# Fitting an antibody Fv to PRTRC system protein C

The starting design was an antibody Fv set against a proline-rich loop and a neighboring helix of PRTRC system protein C, from Pseudomonadota. Every structure and binding outcome here came from prediction, and none from measurement.

Target sequence: MAIIIKETPRRYRYNGIELPAPPGMSPRDVRDLHSAIYPELISADIVVADELVNGAQEITFRRAVGTKGRI

Starting design: VH: EVQLVESGGGLIQPGGSLRLSCSASEFTRGINFMTWVRQAPGKGLEWVSIIYNETFINYADSVKGRFSISRDDSRNTLYLQMNSLRAEDTAVYYCARLRARMGSGQLSLTFGIWGQGTMVTVSS VL: QSALTQPPSASGSPGQSVTISCTGTRSDEGTSNPFSWYQQHPGKAPKLIISENNKRPSGVPARFSGSKSGNRASLTVSGLQTEDEADYYCSSFALSLFSWVFGTGTKVTVL

In silico complex, binder last:
Amino acid sequence: MAIIIKETPRRYRYNGIELPAPPGMSPRDVRDLHSAIYPELISADIVVADELVNGAQEITFRRAVGTKGRI
Amino acid sequence: EVQLVESGGGLIQPGGSLRLSCSASEFTRGINFMTWVRQAPGKGLEWVSIIYNETFINYADSVKGRFSISRDDSRNTLYLQMNSLRAEDTAVYYCARLRARMGSGQLSLTFGIWGQGTMVTVSS
Amino acid sequence: QSALTQPPSASGSPGQSVTISCTGTRSDEGTSNPFSWYQQHPGKAPKLIISENNKRPSGVPARFSGSKSGNRASLTVSGLQTEDEADYYCSSFALSLFSWVFGTGTKVTVL
């Protein structure tokens, strides 16, 4: 007997723009894939929303800013 | 410029196994998808398998459960383990590196760099 | 996976234009999947000549152009030259399946 597990769809965003992603690719690998166009994503934070939006898990890539010294 | 060279082709009987290799001049620059595409004699192209890394792999339905793709990035080498070979697996096998483009909400993955192929003949 | 439909052959004299169609199934109708085109000379590996429906990679002559309307893609070779005699394959990438389908192939003959 096969067990069917529902998969929650994921949507990726960066700077308000939705980024396409292969189904089943991990969020880290999706970030790595898009770093070919947005090099700053290599070190970006991966922020997973607490709530579904329209039935999908929202994942946002956020630049790590403000961790450098101030002057 | 990436260069790809396939090896490991040959004559094998139905039910046999064969392992193909693809040596790349480099694996780590740019988009890192590697693929196998095959072409039966006198026929068209058929996508076989793709690997991004050990946790992201896909296969065409015609080979699923019989073929296994893998890569060794330290050796810049792509592999295709072919088991339970059938006559219909007879083909030139190309390795290829994908070319990725993104725009307008679309992901375009195309076969940008090809090796010259290695011939696999499955015959009794 | 269904192959994309192409005419089996096309021909033209040097300097003329040849257009090759590539049509998806009705299940592909209205899809936004991008099309690509490959040229293959006898005994050689395929070469990417059109990506993203109508983009030429570096080094591909300007006489090659592509277009898409709905589930139909077209490759046009204008100013046909003898070295354009080859097999041509379209391909579609389906992100939802993470898989590719190639067309049935078109042999272009230069008369």

Residues are numbered sequentially along each chain. On the target's loop, heavy L107 lay against P20, light L95 against A21 and P22, light F98 against P22, and heavy F56 across P22, G24 and M25. Heavy F33 and Y52 also met target M25. On the target's helix, heavy Y52 and N53 met D29, the latter through a hydrogen bond, while heavy I31 covered L33 and A36 and heavy M102 reached I37.

## The CDR-H3 loop

The first step was heavy G105F, which was predicted to leave the interaction with the target essentially alone. The ring only grazed target P20, as the glycine had, and light L95 lost its contacts with target A21 and P22. The starting design remained the current lead.

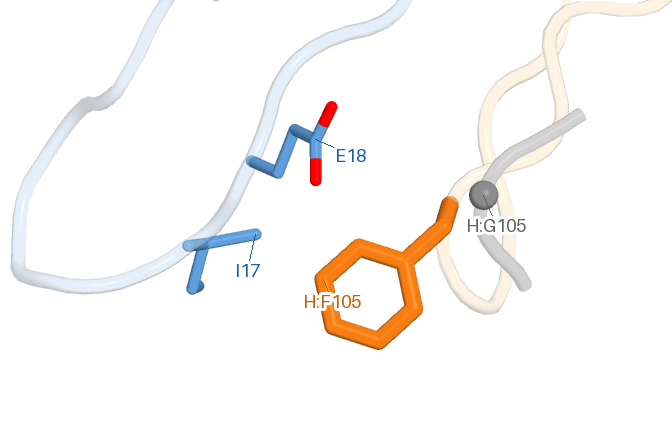
Heavy G105F near target I17 and E18, with the old side chain in gray, the new one in orange and target residues in blue. The close-ups each come from a single predicted structure, whose polar contacts are dashed; the text follows the consensus of the predictions, so the two can differ.

With heavy R101G, predicted binding improved. The arginine had made no consistent contact, and the glycine merely brushed target I37, so the contacts explained little. Glycine may have let the loop settle more comfortably beside the helix. This variant became the current lead.

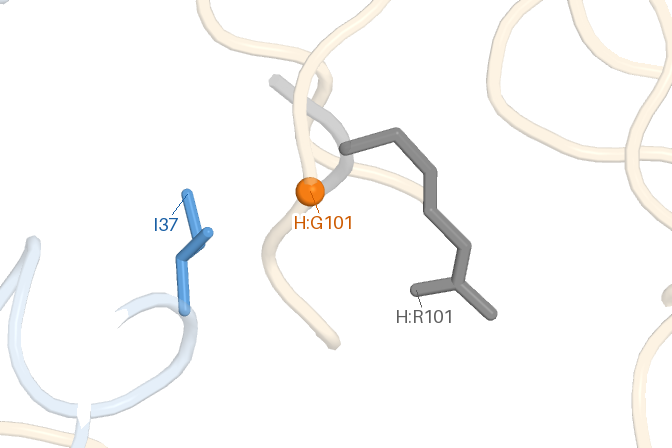
Heavy R101G beside target I37.

## CDR-H2, CDR-L3 and their surroundings

For the variant combining heavy Y52W, F56Y and A100S with light L95Q, binding was expected to be far weaker than the current lead's. Heavy Y52, heavy F56 and light L95 had together covered target P20 to P22, M25 and D29, with heavy A100 skimming the helix. The variant could not be placed reliably, so no single swap could be blamed, and all were dropped.

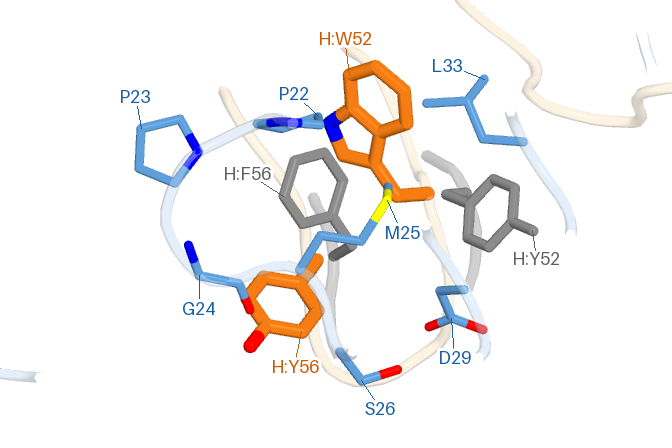
Heavy F56Y and Y52W, laid onto the earlier design's pose, near target P22, M25, D29 and L33.

The variant with heavy F56L and light L95V probably bound about equally well. The Fv repositioned: heavy L56 left target P22 but kept M25 and reached D29, D32 and L33, while the shorter light V95 retained only P20. Heavy N53 moved its hydrogen bond from target D29 to D32. Helix contacts apparently offset lost loop contacts, and the current lead stayed.

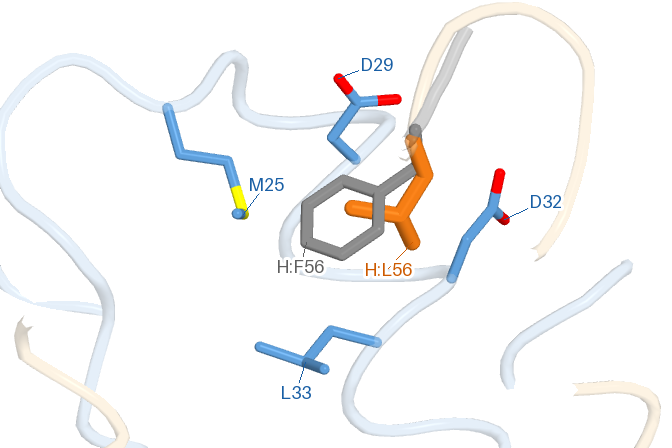
Heavy F56L near target M25, D29, D32 and L33, with the old binder laid onto the new pose.

Heavy R29L was predicted to weaken the interaction. Neither side chain engaged the target, suggesting an indirect effect through CDR-H1. Nearby, heavy I31 lost target A36 and heavy F33 lost M25, though other contacts formed along the helix. The arginine was kept.

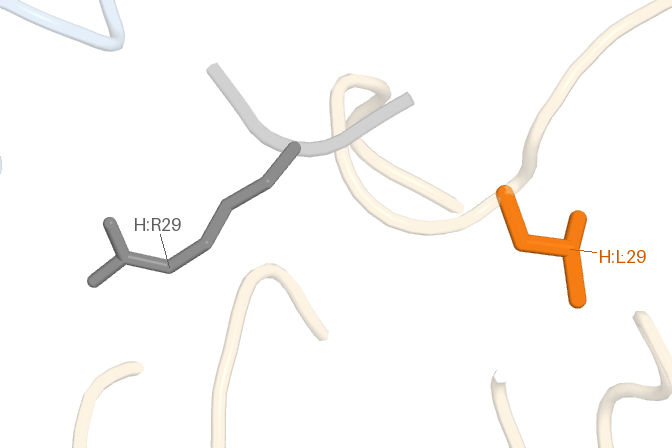
Heavy R29L, with the old binder laid onto the new pose and no target residue close enough to draw.

With heavy Y52F and light L95W together, modelled binding improved. Without its hydroxyl, heavy residue 52 traded target M25 for D32 and L33 while staying against D29. Light W95 kept the leucine's contacts with target P20, A21 and P22 and extended to L33. Proline rings sit well on aromatic faces, and the broad indole could span loop and helix. This step could not divide the credit, and both swaps entered the current lead.

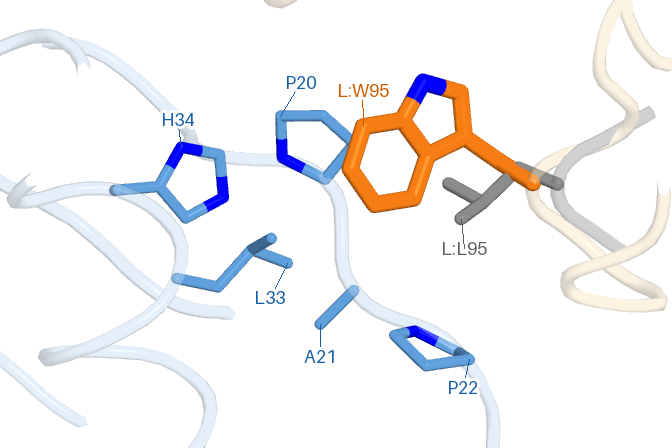
Light L95W against target P20, A21, P22, L33 and H34.

For heavy F56Y, now on its own, binding was expected to be stronger than the current lead's. The ring kept target P22 and M25 but left G24. Elsewhere, heavy M102 gained target Y38, heavy Q106 gained P20 and light F98 gained L33. The hydroxyl showed no hydrogen bond at this step, so the benefit may have come from better overall seating. The swap was carried forward.

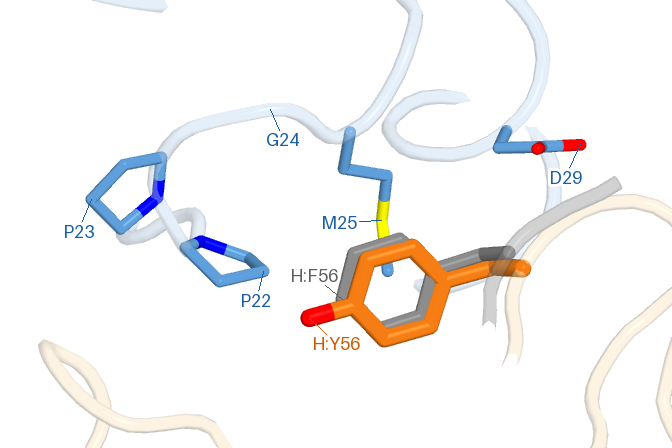
Heavy F56Y beside target P22, P23, G24, M25 and D29.

## The rim of the interface and CDR-H3

The light T31D variant probably bound about as well as the current lead. Neither residue made lasting contact with the target, so the new charge had no evident partner. The swap was not adopted at this step.

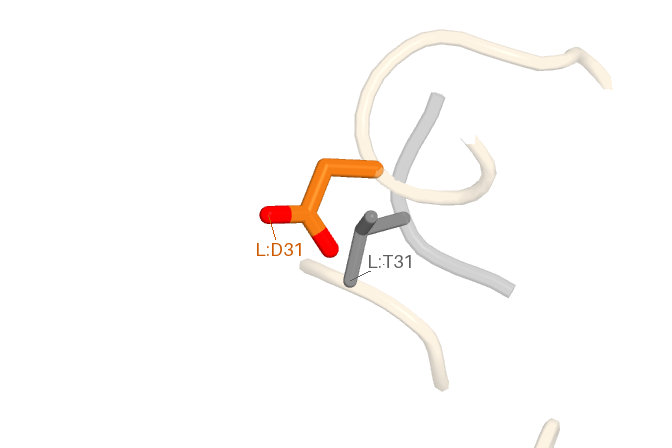
Light T31D, with no target residue close enough to draw.

Combining heavy F33L and I57M with light T31D and S96D was predicted to strengthen the interaction. Heavy residue 33 eased away from target L33, light residue 96 still just skimmed P23, and the other two stayed out of contact.

The notable changes lay next door. Heavy F52 gained target M25, and heavy Y56 settled against P23 and hydrogen-bonded to its backbone, although heavy N53 and T55 lost hydrogen bonds to target D32 and D29, respectively. The swaps may have repositioned CDR-H2, but none could be credited individually. All four joined the current lead.

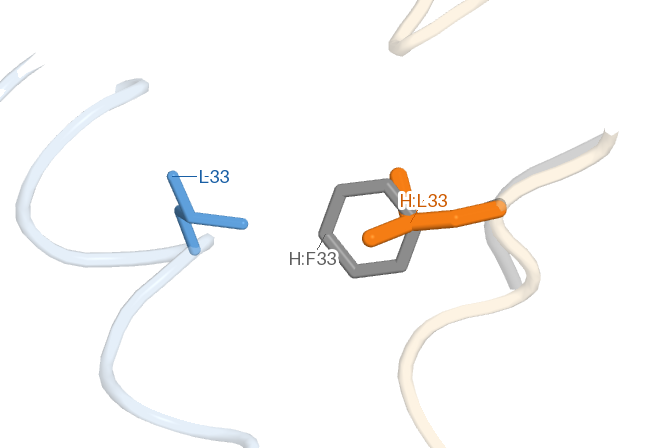
Heavy F33L next to target L33.

With heavy Q106G and light E29V, W95L and D96N, predicted binding worsened. Heavy Q106 had lain against target P20 and hydrogen-bonded to the backbone of E18, and glycine did neither. Light L95 kept target P20 to P22 but gave up L33 and H34, while the other two positions remained peripheral. The backbone hydrogen bond from heavy G105 to target Y38 also disappeared. Either shortened side chain could have contributed, and the set was discarded.

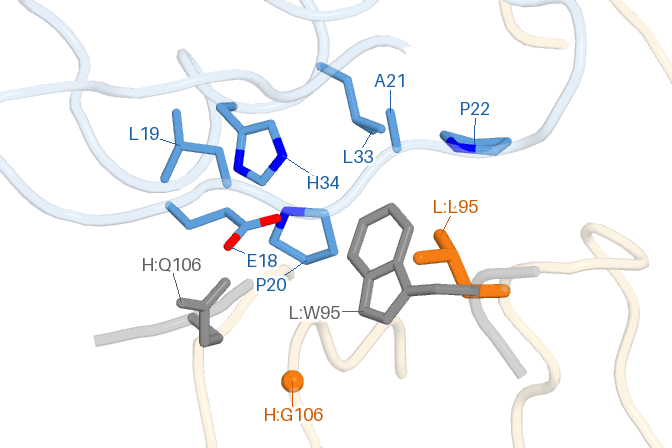
Light W95L and heavy Q106G near target E18, P20, P22, L33 and H34.

For heavy A100L, binding was expected to be on par with the current lead's. Leucine turned a glancing contact with target A36 into real packing, and heavy I31 reached A36 too. Covering this small side chain apparently offered little, so the alanine stayed.

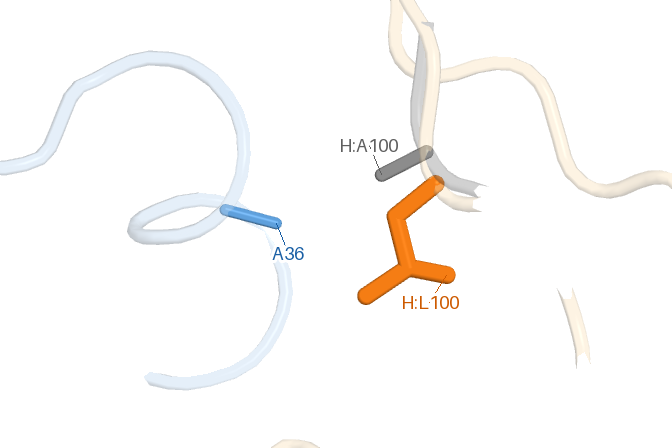
Heavy A100L beside target A36.

## Around target D29

The heavy N53S variant probably bound far worse. Serine still hydrogen-bonded to target D29, but heavy Y56 lost both its packing and its hydrogen bond at P23, and heavy G105 lost its bond to Y38. The shorter side chain may have reached the aspartate only by pulling the Fv out of alignment. Asparagine was retained.

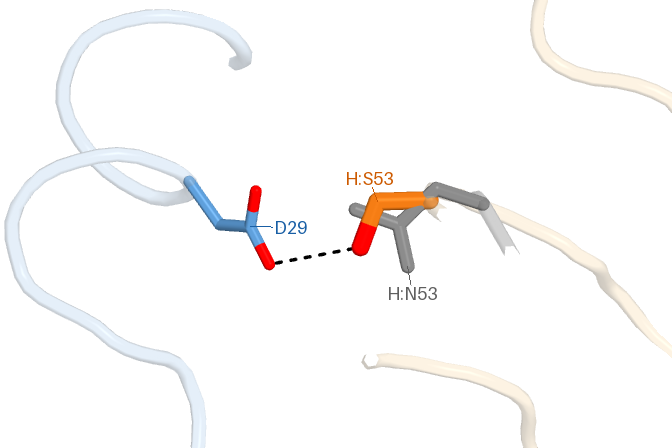
Heavy N53S facing target D29.

Heavy L33Y and F52S with light L97Y and F98I were predicted to weaken the interaction greatly. Heavy S52 replaced the ring's packing against target M25, D29 and L33 with a hydrogen bond to D29. Heavy Y33 reached target M25, L33 and the D29 backbone. Light I98 added target M25 to P22, and light Y97 lost a faint contact with P23.

The Fv moved, and heavy Y56 lost target P22 and its bond to P23. The new contacts apparently could not repay the disrupted aromatic packing, and none of these swaps was kept.

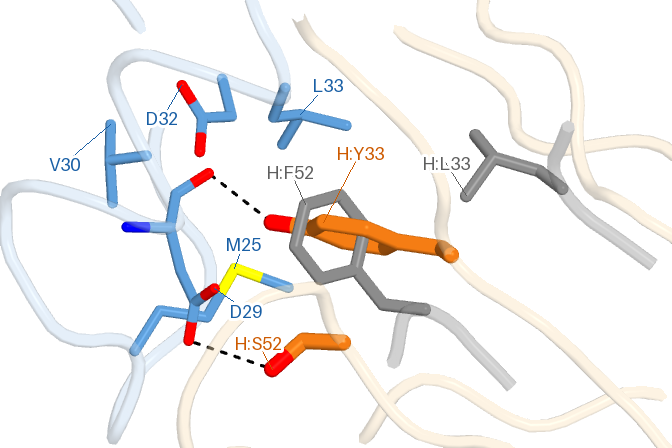
Heavy F52S and L33Y near target M25, D29, D32 and L33.

## Along the target's prolines

With heavy I31G and Y56K and light W95L and S99E, modelled binding worsened sharply. The Fv sat differently, with heavy G31 only skimming target D32, where isoleucine had packed. Heavy K56 surrendered target P22, P23 and M25 for faint contact with G24 and D29. Light L95 again fell short of the helix, and light E99, like the serine, found no partner. Losing both rings plausibly mattered, though the swaps were not separated. The current lead stood.

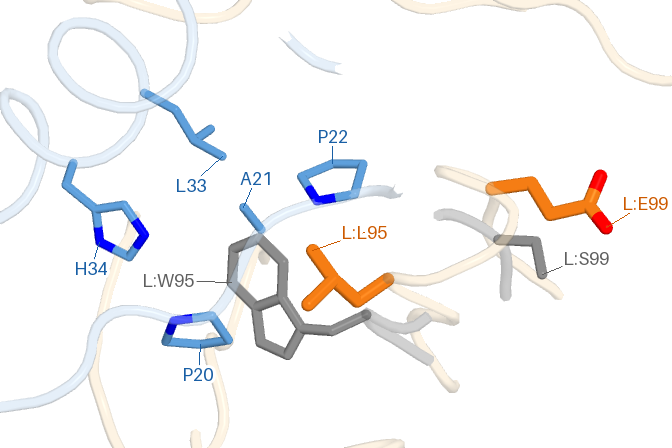
Light W95L and S99E near target P20, A21, P22, L33 and H34.

For light W95L alone, binding was expected to be weaker than the current lead's. Leucine held target P20 to P22 but not L33 or H34. Despite some gains elsewhere, the heavy chain lost packing at target P23 and Y38. This isolated the tryptophan's value, which probably lay in bridging loop and helix, and it was kept.

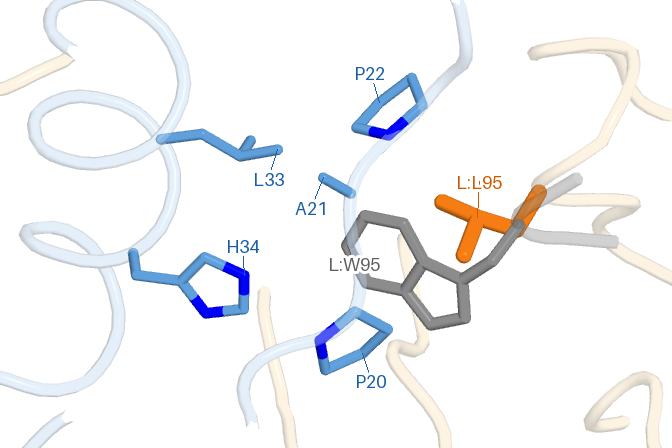
Light W95L beside target P20, A21, P22, L33 and H34.

The heavy Y56L variant probably bound far worse. Leucine kept only target M25, losing P22, P23 and the backbone hydrogen bond, and CDR-H3 lost its bonds to target E18 and Y38. Leucine had been tolerated here earlier, but alongside light V95 and in another pose. This arrangement seemed to depend on tyrosine, which stayed.

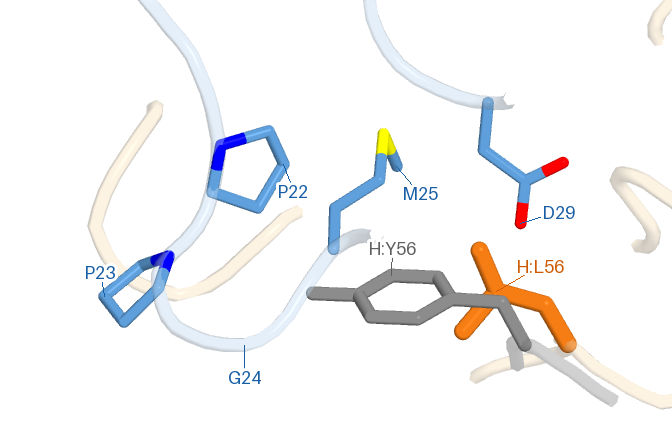
Heavy Y56L beside target P22, P23, G24, M25 and D29.

## The whole interface

The best design overall carried heavy F33L, Y52F, F56Y, I57M and R101G with light T31D, L95W and S96D. It was predicted to bind far better than the start, with a confidently modelled interface.

Final design: VH: EVQLVESGGGLIQPGGSLRLSCSASEFTRGINLMTWVRQAPGKGLEWVSIIFNETYMNYADSVKGRFSISRDDSRNTLYLQMNSLRAEDTAVYYCARLRAGMGSGQLSLTFGIWGQGTMVTVSS VL: QSALTQPPSASGSPGQSVTISCTGTRSDEGDSNPFSWYQQHPGKAPKLIISENNKRPSGVPARFSGSKSGNRASLTVSGLQTEDEADYYCSSFAWDLFSWVFGTGTKVTVL

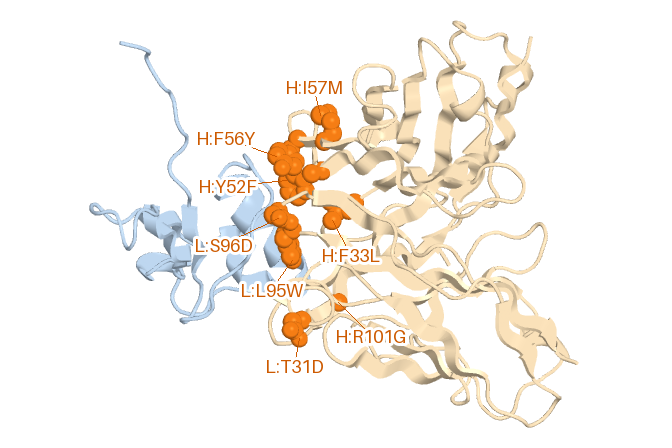
The final complex, with the target in pale blue, the binder in pale orange and side chains that differ from the start as orange spheres.

The predictions favored aromatic side chains across the target's loop and helix: tryptophan at light 95 spanning P20 to P22, L33 and H34, and tyrosine at heavy 56 covering P22, P23 and M25 and bonding to the P23 backbone. Heavy F52 and light F98 completed that surface, though neither was tested alone. Target D29 was best served by asparagine at heavy 53.

In CDR-H3, glycine was favored at heavy 101. Nonpolar heavy M102 and L107 covered target L33, I37 and Y38, while heavy G105 and Q106 supplied hydrogen bonds to Y38 and E18.

Extra bulk at heavy 100 or 105 brought no predicted gain. The predictions argued against replacing heavy R29 with leucine despite its lack of contact, against shortening heavy N53, and against trading the rings at light 95 or heavy 56 for leucine in this pose.